# Reshaping a minibinder against a DUF1825 protein

The starting design was a 64-residue minibinder with two helices, and the modelling could not settle on where it sat against its target, a DUF1825 domain-containing protein. All structures and binding outcomes here were computed, and none was measured.

Target sequence: MSFFQSELVRGDIQEMIELQQFCFRSAMNFVLLNDERKLDYIDKLELLIEKQKLFHFRIKLSEDPEAKSVLESMKQGIVMLGATPDMTIEEMFDELLEKVVVMRQQLEAKG

Starting binder: SMRAIFFRAMEELLEELIALVEAMGEDDDDEEAKEERRELLRWLREVLEVAKKAEEEEEEEEEE

Predicted structure:
């Protein structure tokens, strides 16, 4: 059974899509949200980033050629854009999480 | 395909992060923080372009 055909992987992707759609609808009006809703949105966005990072690890650990192809497409794109071979996909997600944490702290300081 | 759906989910995440960074930065008075935000936005937009190209390549292979 291929990586993308397994029910576990399909379930993970579906969960990410559903969370993304929920976050997107809230994000369209972010400026209008009160502080509690802004923090809730940021919490969910952080959760989404964590889920994508975990899914990347599952791709990285897979022996399936289709999963390896996805991994290579992501790596190739980062190298082409960054001009630096030092950044890994894992480092990209860690940077995104750091930025979300900083934004959350800014909102909490304001409130 | 599930591969294309995965890349699309990543595009949407990156678009949301860009919008959030822009919305948060509108209140910032610090010039150093503004510059750091500009660099972050540039980086996020570049990663978004990578995801879009990868999705585009997957769709082209399916059409052929």
């Amino acid at each position: 059974m291929s990586f993308f055909q397994s029910e576990l992987v399909r379930g993970d992707i579906q969960e990410m899509i559903e969370l993304q759609q929920f976050c997107f609808r809230s994000a369209m009006n972010f400026v209008l949200l009160n502080d509690e809703r802004k923090l809730d949105y940021i919490d969910k966005l952080e959760l989404l980033i964590e889920k994508q990072k975990l899914f990347h690890f599952r791709i990285k650990l897979s022996e399936d050629p289709e999963a390896k192809s996805v991994l290579e497409s992501m790596k190739q794109g980062i190298v082409m854009l960054g001009a630096t071979p030092d950044m890994t996909i894992e480092e990209m997600f860690d940077e995104l999480l750091e930025k979300v944490v900083v934004m959350r702290q800014q909102l909490e300081a304001k409130g | 395909s599930m591969r294309a759906i995965f890349f699309r989910a990543m595009e949407e995440l990156l678009e949301e992060l860009i919008a959030l960074v822009e919305a948060m930065g509108e209140d910032d008075d610090d010039e150093e923080a503004k510059e750091e935000r500009r660099e972050l936005l540039r980086w996020l937009r570049e990663v978004l372009e990578v995801a879009k190209k990868a999705e585009e390549e997957e769709e082209e292979e399916e059409e052929e």

Each mutant was built on the baseline, meaning the best design up to that point, and compared with it. Changes always refer to binder residues.

## R3L, L13N and R37N

With R3L and L13N in helix 1 and R37N in helix 2, the binder was predicted to bind less tightly. Neither version had a reliable placement, so contacts could not explain the drop. The starting design stayed as the baseline.

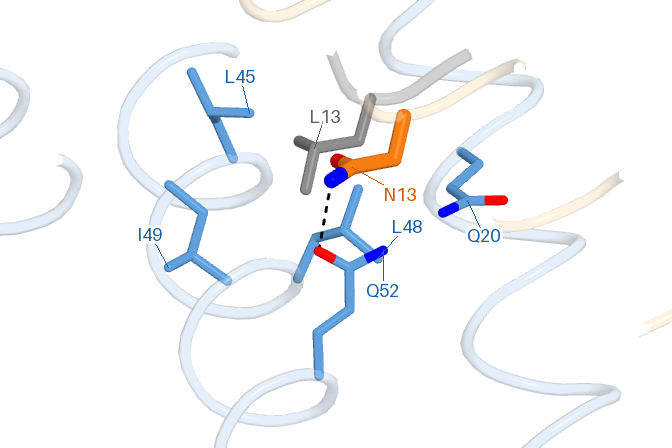
L13N near target Q20, L48, I49 and Q52, with the old side chain gray, the new one orange and target residues blue. Dashes in these pictures mark polar contacts in a single prediction; a bond that most other predictions lack is treated as absent in the text.

## R3A, G25Y and W43F

All told, the R3A, G25Y and W43F mutant bound more strongly in the model, and a defined binding mode emerged. In helix 1, A3 rested against target F4, while Y25 touched and hydrogen-bonded to target Q106. In helix 2, F43 lay against target E95 and L96.

Smaller side chains at 3 and 43 may have let the helices seat properly, though the new tyrosine could also have helped. This became the baseline.

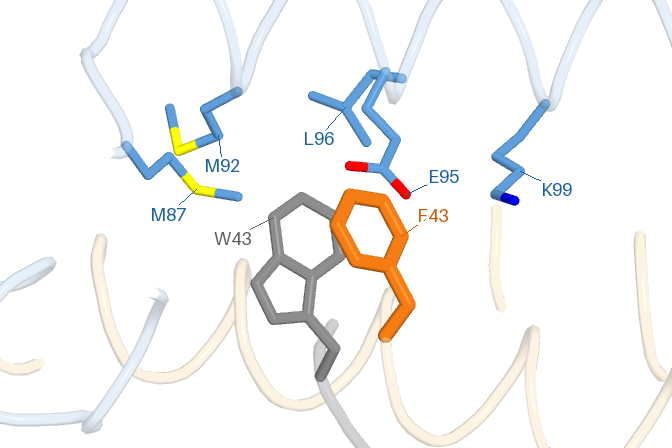
W43F beside target M92, E95 and L96.

## M2A and L13F

With M2A and L13F, predicted binding came out far weaker than for the baseline. Both sites were in helix 1, where M2 had covered target F4 and I13, and L13 had met target L48 and I49. The mutant had no dependable placement. Alanine removed most of a greasy side chain and phenylalanine added bulk, but their effects could not be separated. The pair was dropped.

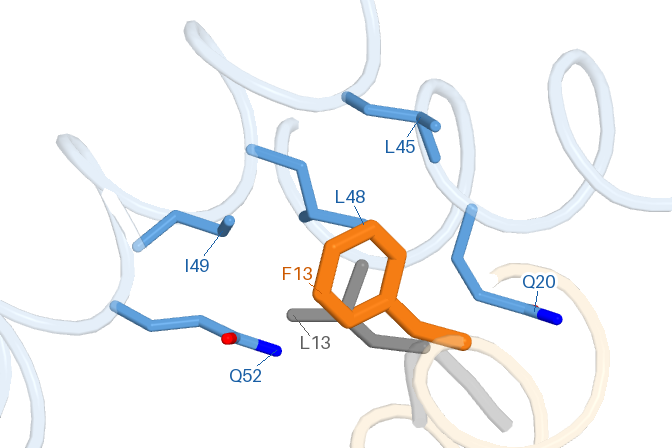
L13F near target L48, I49 and Q52.

## M10D, L20M and E46H

In this binder, M10D, L20M and E46H sharply reduced predicted binding, and the docking became uncertain. In helix 1, M10 had touched target F93, and L20 had nestled among target F30, Y41 and M103. E46, in helix 2, had only grazed target L81. Burying an aspartate beside a phenyl ring is costly, which made M10D a plausible suspect, though it was not tested alone. The baseline stood.

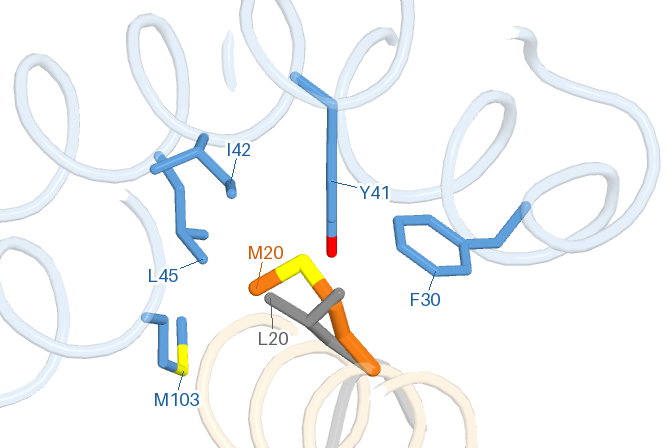
L20M among target F30, Y41 and M103.

## R8E and L20H

Relative to the baseline, R8E and L20H in helix 1 made a much poorer binder by prediction, again without a settled position. R8 had merely brushed target Q20, whereas L20 had occupied the patch of target F30, Y41 and M103. Polar histidine probably suited that patch badly, although the charge reversal at 8 may have contributed. Neither change was kept.

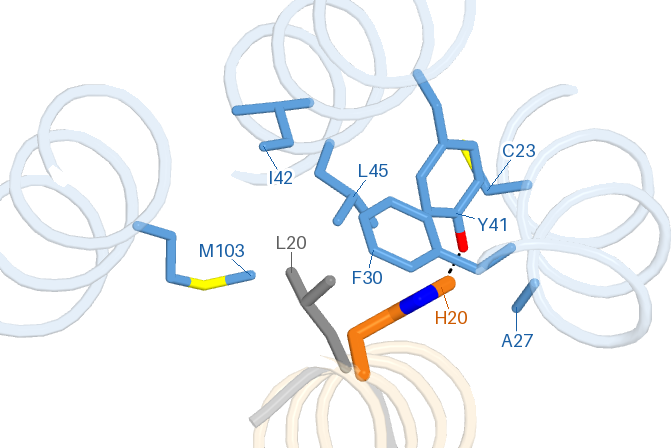
L20H with target F30, Y41 and M103.

## R8S and A54R

With R8S and A54R, the modelled binder appeared to hold the target less tightly. R8's light touch on target Q20 and the contact of helix 2's A54 with target S73 gave way to an uncertain placement. A long, charged arginine may have been awkward where alanine had sat against the target, but the serine was not ruled out. The baseline was unchanged.

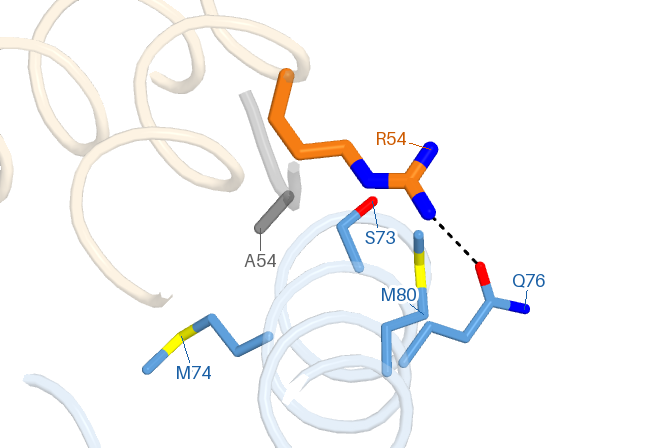
A54R next to target S73 and M74.

## E16M, E46T and A54L

Taken together, E16M, E46T and A54L gave stronger computed binding. In helix 1, E16 had leaned on target F24 and hydrogen-bonded to its backbone. M16 gave up that bond but spread across target C23, F24, A27 and L45. In helix 2, T46 met target L81 more fully than the glutamate had, and L54 reached target M74 as well as S73.

The likely gain was more nonpolar surface buried. It came despite lost hydrogen bonds from binder A9, E58 and E61 to target Q20, S73 and S69, respectively, and despite binder E58 approaching the like-charged target E66. All three changes were carried forward.

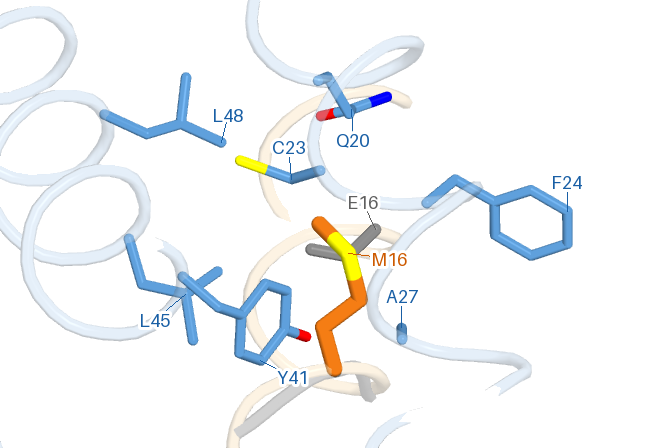
E16M against target C23, F24, A27 and L45.

## L13F and E39R

With L13F and E39R, modelled binding came out stronger than for the baseline. F13 kept leucine's contacts with target L48 and I49 and added Q20 and Q52. In helix 2, E39 had lacked a steady partner, but R39 lay along target loop residues D86 and M87, forming a salt bridge with D86 and a hydrogen bond to its backbone.

The binder also shifted, moving its F6 from target M16 and Q52 to F4, I13 and I59. Since L13F had also appeared in the far weaker M2A mutant, its effect evidently depended on context, or M2A had driven that loss. This became the baseline.

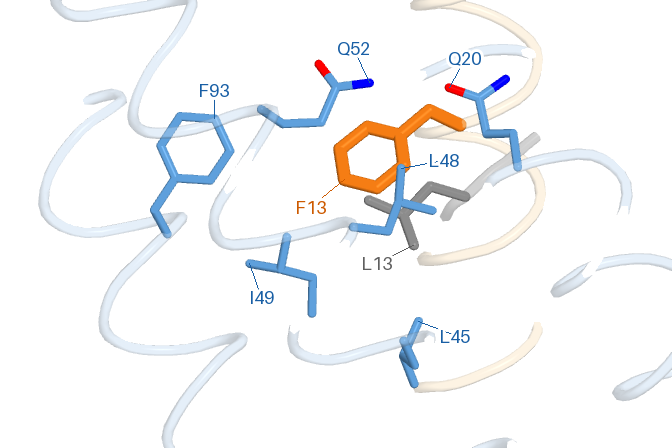
L13F among target Q20, L48, I49 and Q52.

## F13R, L40V and L44I

Here, F13R, L40V and L44I greatly reduced predicted binding. R13 hydrogen-bonded to target Q20 and Q52, but brought a charge next to target L48 and I49. In helix 2, L40 had spanned target M87, M92, E95 and K99, and valine retained only K99. L44 had pressed on target M92 and L96, while isoleucine just skimmed L96.

The binder shifted again, and its F6 left target F4 and I59. The new hydrogen bonds apparently could not pay for the poorer hydrophobic fit, and the mutant was discarded.

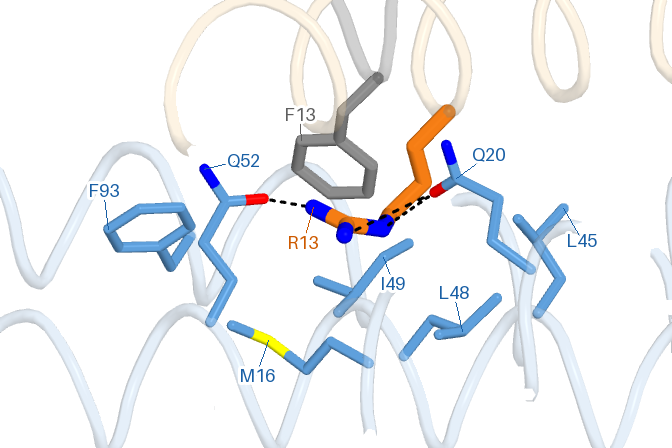
F13R near target Q20, L48, I49 and Q52.

## M10L and R37S

Compared with the baseline, M10L and R37S made a better predicted binder. M10 had sat against target M74, while L10 only brushed M74 and Q52. In helix 2, R37 had no consistent contact, but S37 hydrogen-bonded to target K99. Binder F13 also traded target Q20 for F93.

Replacing a positive charge near a lysine with a hydrogen-bond acceptor could have helped, as could the new aromatic contact. Both changes were kept.

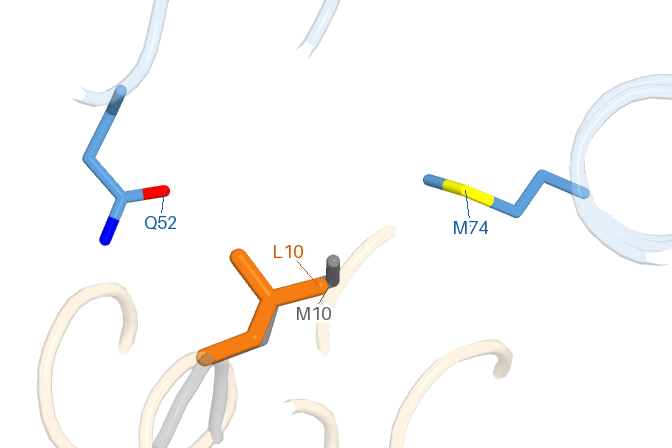
M10L beside target Q52 and M74.

## F13Q and F43M

With F13Q and F43M, the binder was expected to bind about as tightly as before. Q13 left target L48, I49 and F93, instead touching Q20 and hydrogen-bonding to Q52. M43 held on to target M87, I89 and M92 but lost I78 and T88, and binder V47 also lost target I78.

The contacts did not really explain the tie, but it showed that neither ring was indispensable. The baseline stayed.

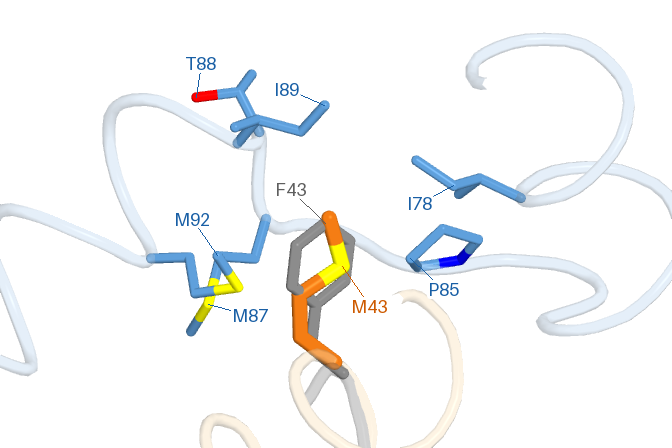
F43M with target I78, M87, I89 and M92.

## M2Y, T46W and K53M

Overall, the M2Y, T46W and K53M mutant bound more weakly in the prediction. Y2 touched the same target residues as methionine: F4, R10 and I13. In helix 2, W46 kept target L81 but exchanged I78 for A83, T84 and P85, while M53 went from the lysine's glancing contact with target L81 to lying on M80 and L81.

Binder F13 also lost target F93. The bulkier residues may have gained peripheral contact at the expense of the central fit. None was kept.

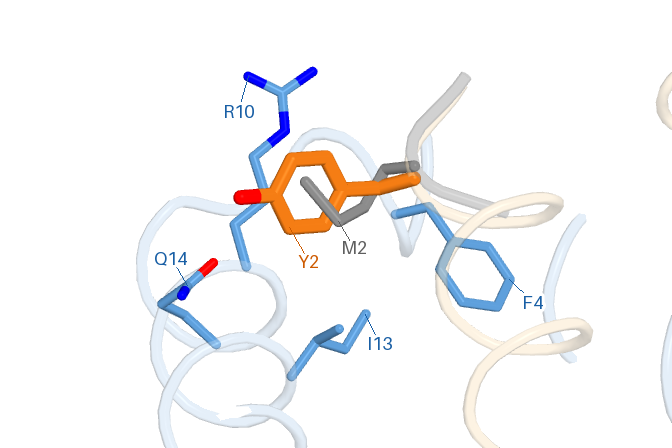
M2Y against target F4, R10 and I13.

## F6R and F13H

With F6R and F13H, computed binding fell far below the baseline, and no trustworthy placement remained. F6 had sat among target F4, I13 and F55, and F13 among target L48, I49, Q52 and F93. Because polar glutamine had been tolerated at 13 alongside F43M, the charge in the oily site at 6 seemed the likelier culprit. The pair was dropped.

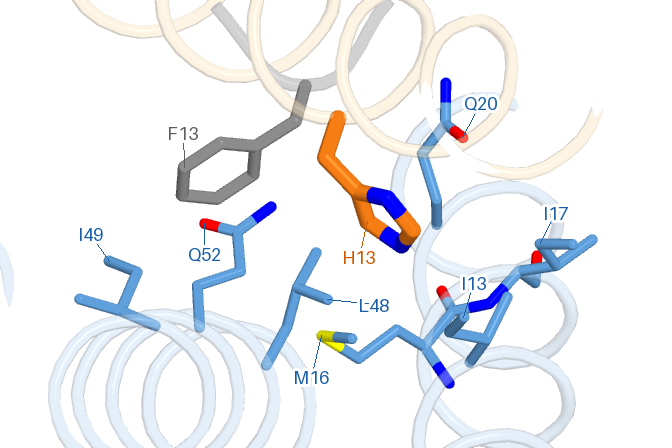
F13H near target L48, I49 and Q52.

## F6S and F43V

In this design, F6S and F43V lowered predicted binding. S6 kept target I13 but lost F4 and F55. V43 kept target M87 and M92 but lost I78, T88 and I89, and binder V47 came off target I78. The short side chains probably left both sites underfilled, so the baseline was retained.

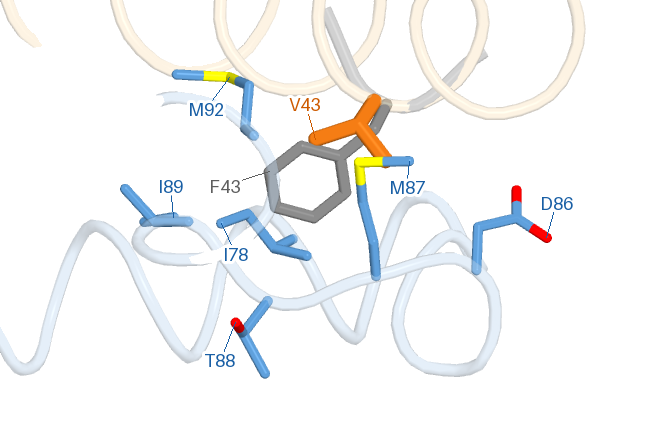
F43V beside target I78, M87, I89 and M92.

## A3V and F43Y

Against the baseline, A3V and F43Y gave a roughly equivalent binder in the model. V3 extended alanine's contact with target F4 to E66 and V70. Y43 preserved phenylalanine's contacts and hydrogen-bonded to the backbone of target I89, while binder F6 lost target I13. The new bond may only have repaid the cost of taking a hydroxyl out of water. The changes were not carried forward.

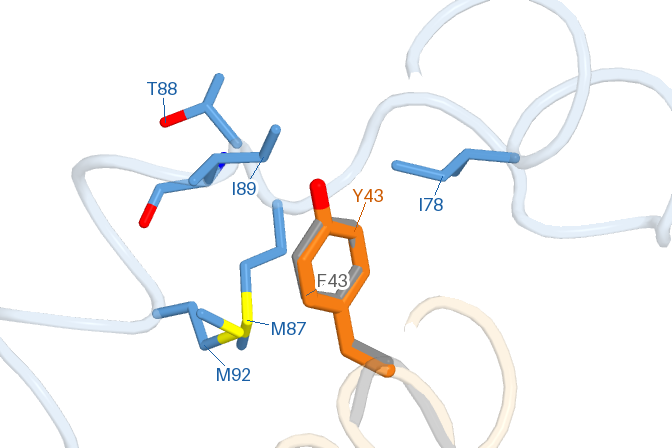
F43Y with target I78, M87, T88, I89 and M92.

## M2L, V21A and R39M

With M2L, V21A and R39M, the binder was predicted to bind much less tightly, and its position became unclear. M2 had covered target F4, R10 and I13, and V21 in helix 1 had lightly touched target L96 and K99. Methionine at 39 could not reproduce arginine's salt bridge or hydrogen bond to target D86. That was an obvious possible cause, although M2 had now been replaced in another large loss. The baseline held.

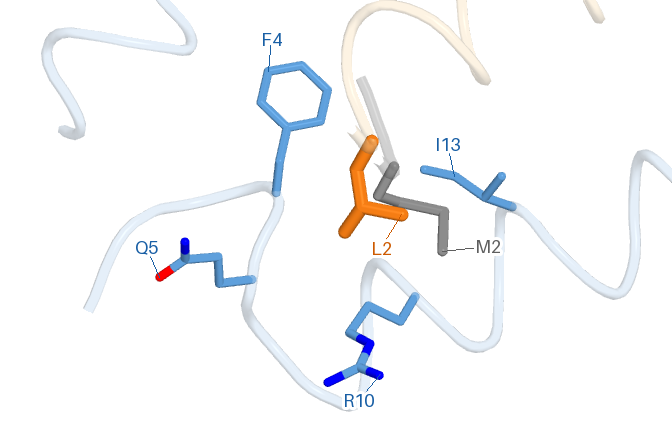
M2L near target F4, R10 and I13.

## F6Y and L17M

All told, F6Y and L17M in helix 1 strengthened modelled binding. Y6 retained target F4, I13 and F55 and added M16 and I59. M17 kept leucine's contact with target L96 and also reached I49. Binder F13, L14 and V21 gained contact with target L96, M92 and K99, respectively, suggesting that the helix had settled more snugly. Both changes were kept.

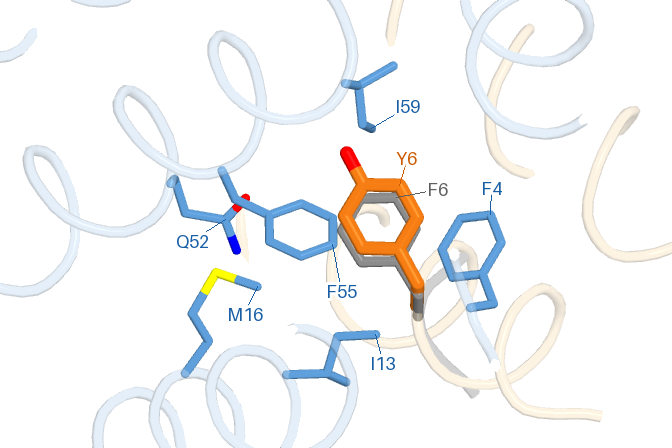
F6Y among target F4, I13, M16, F55 and I59.

## What the predictions favor against this target

The F6Y and L17M mutant was the best overall, with a confidently modelled interface and far stronger predicted binding than the start.

Final binder: SMAAIYFRALEEFLEMMIALVEAMYEDDDDEEAKEESRRLLRFLRTVLEVAKKLEEEEEEEEEE

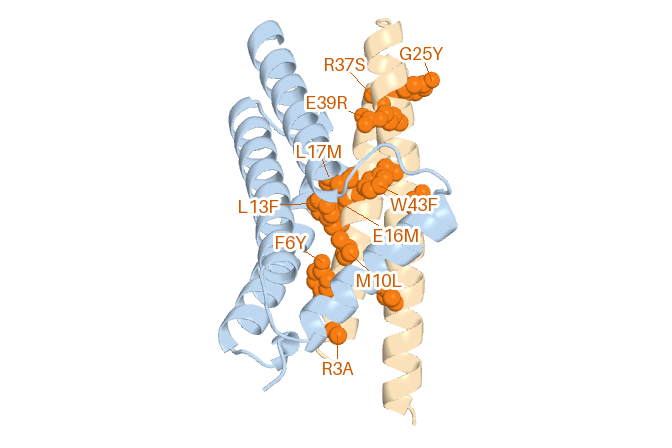
The final complex, with the target pale blue, the binder pale orange and side chains that differ from the start as orange spheres.

The predictions favored a broad, mostly hydrophobic face across both helices, though changes always came in groups, so individual preferences are inferences. Helix 1 did best with methionine at 2 and an aromatic at 6 covering the patch around target F4, I13 and F55. Phenylalanine at 13 and methionine at 17 met target I49 and L96, methionine at 16 met target F24, and leucine at 20 met target M103.

Helix 2 favored leucines at 40 and 44 against target M92, and a large side chain at 43 reaching target M87 and I89, with phenylalanine, tyrosine and methionine all tolerated. T46, V47, V50 and L54 lined the target stretch from S73 to L81. The favored polar partners were arginine at 39 for target D86 and serine at 37 for target K99.

The changes to avoid, judging by the weaker predicted binders, were new charges at 6, 10, 13 or 54, very short side chains at 2, 6 or 43, beta-branched replacements at 40 and 44, and loss of L20 or R39. Extra contacts or hydrogen bonds did not reliably improve the prediction when they came at the cost of the hydrophobic fit.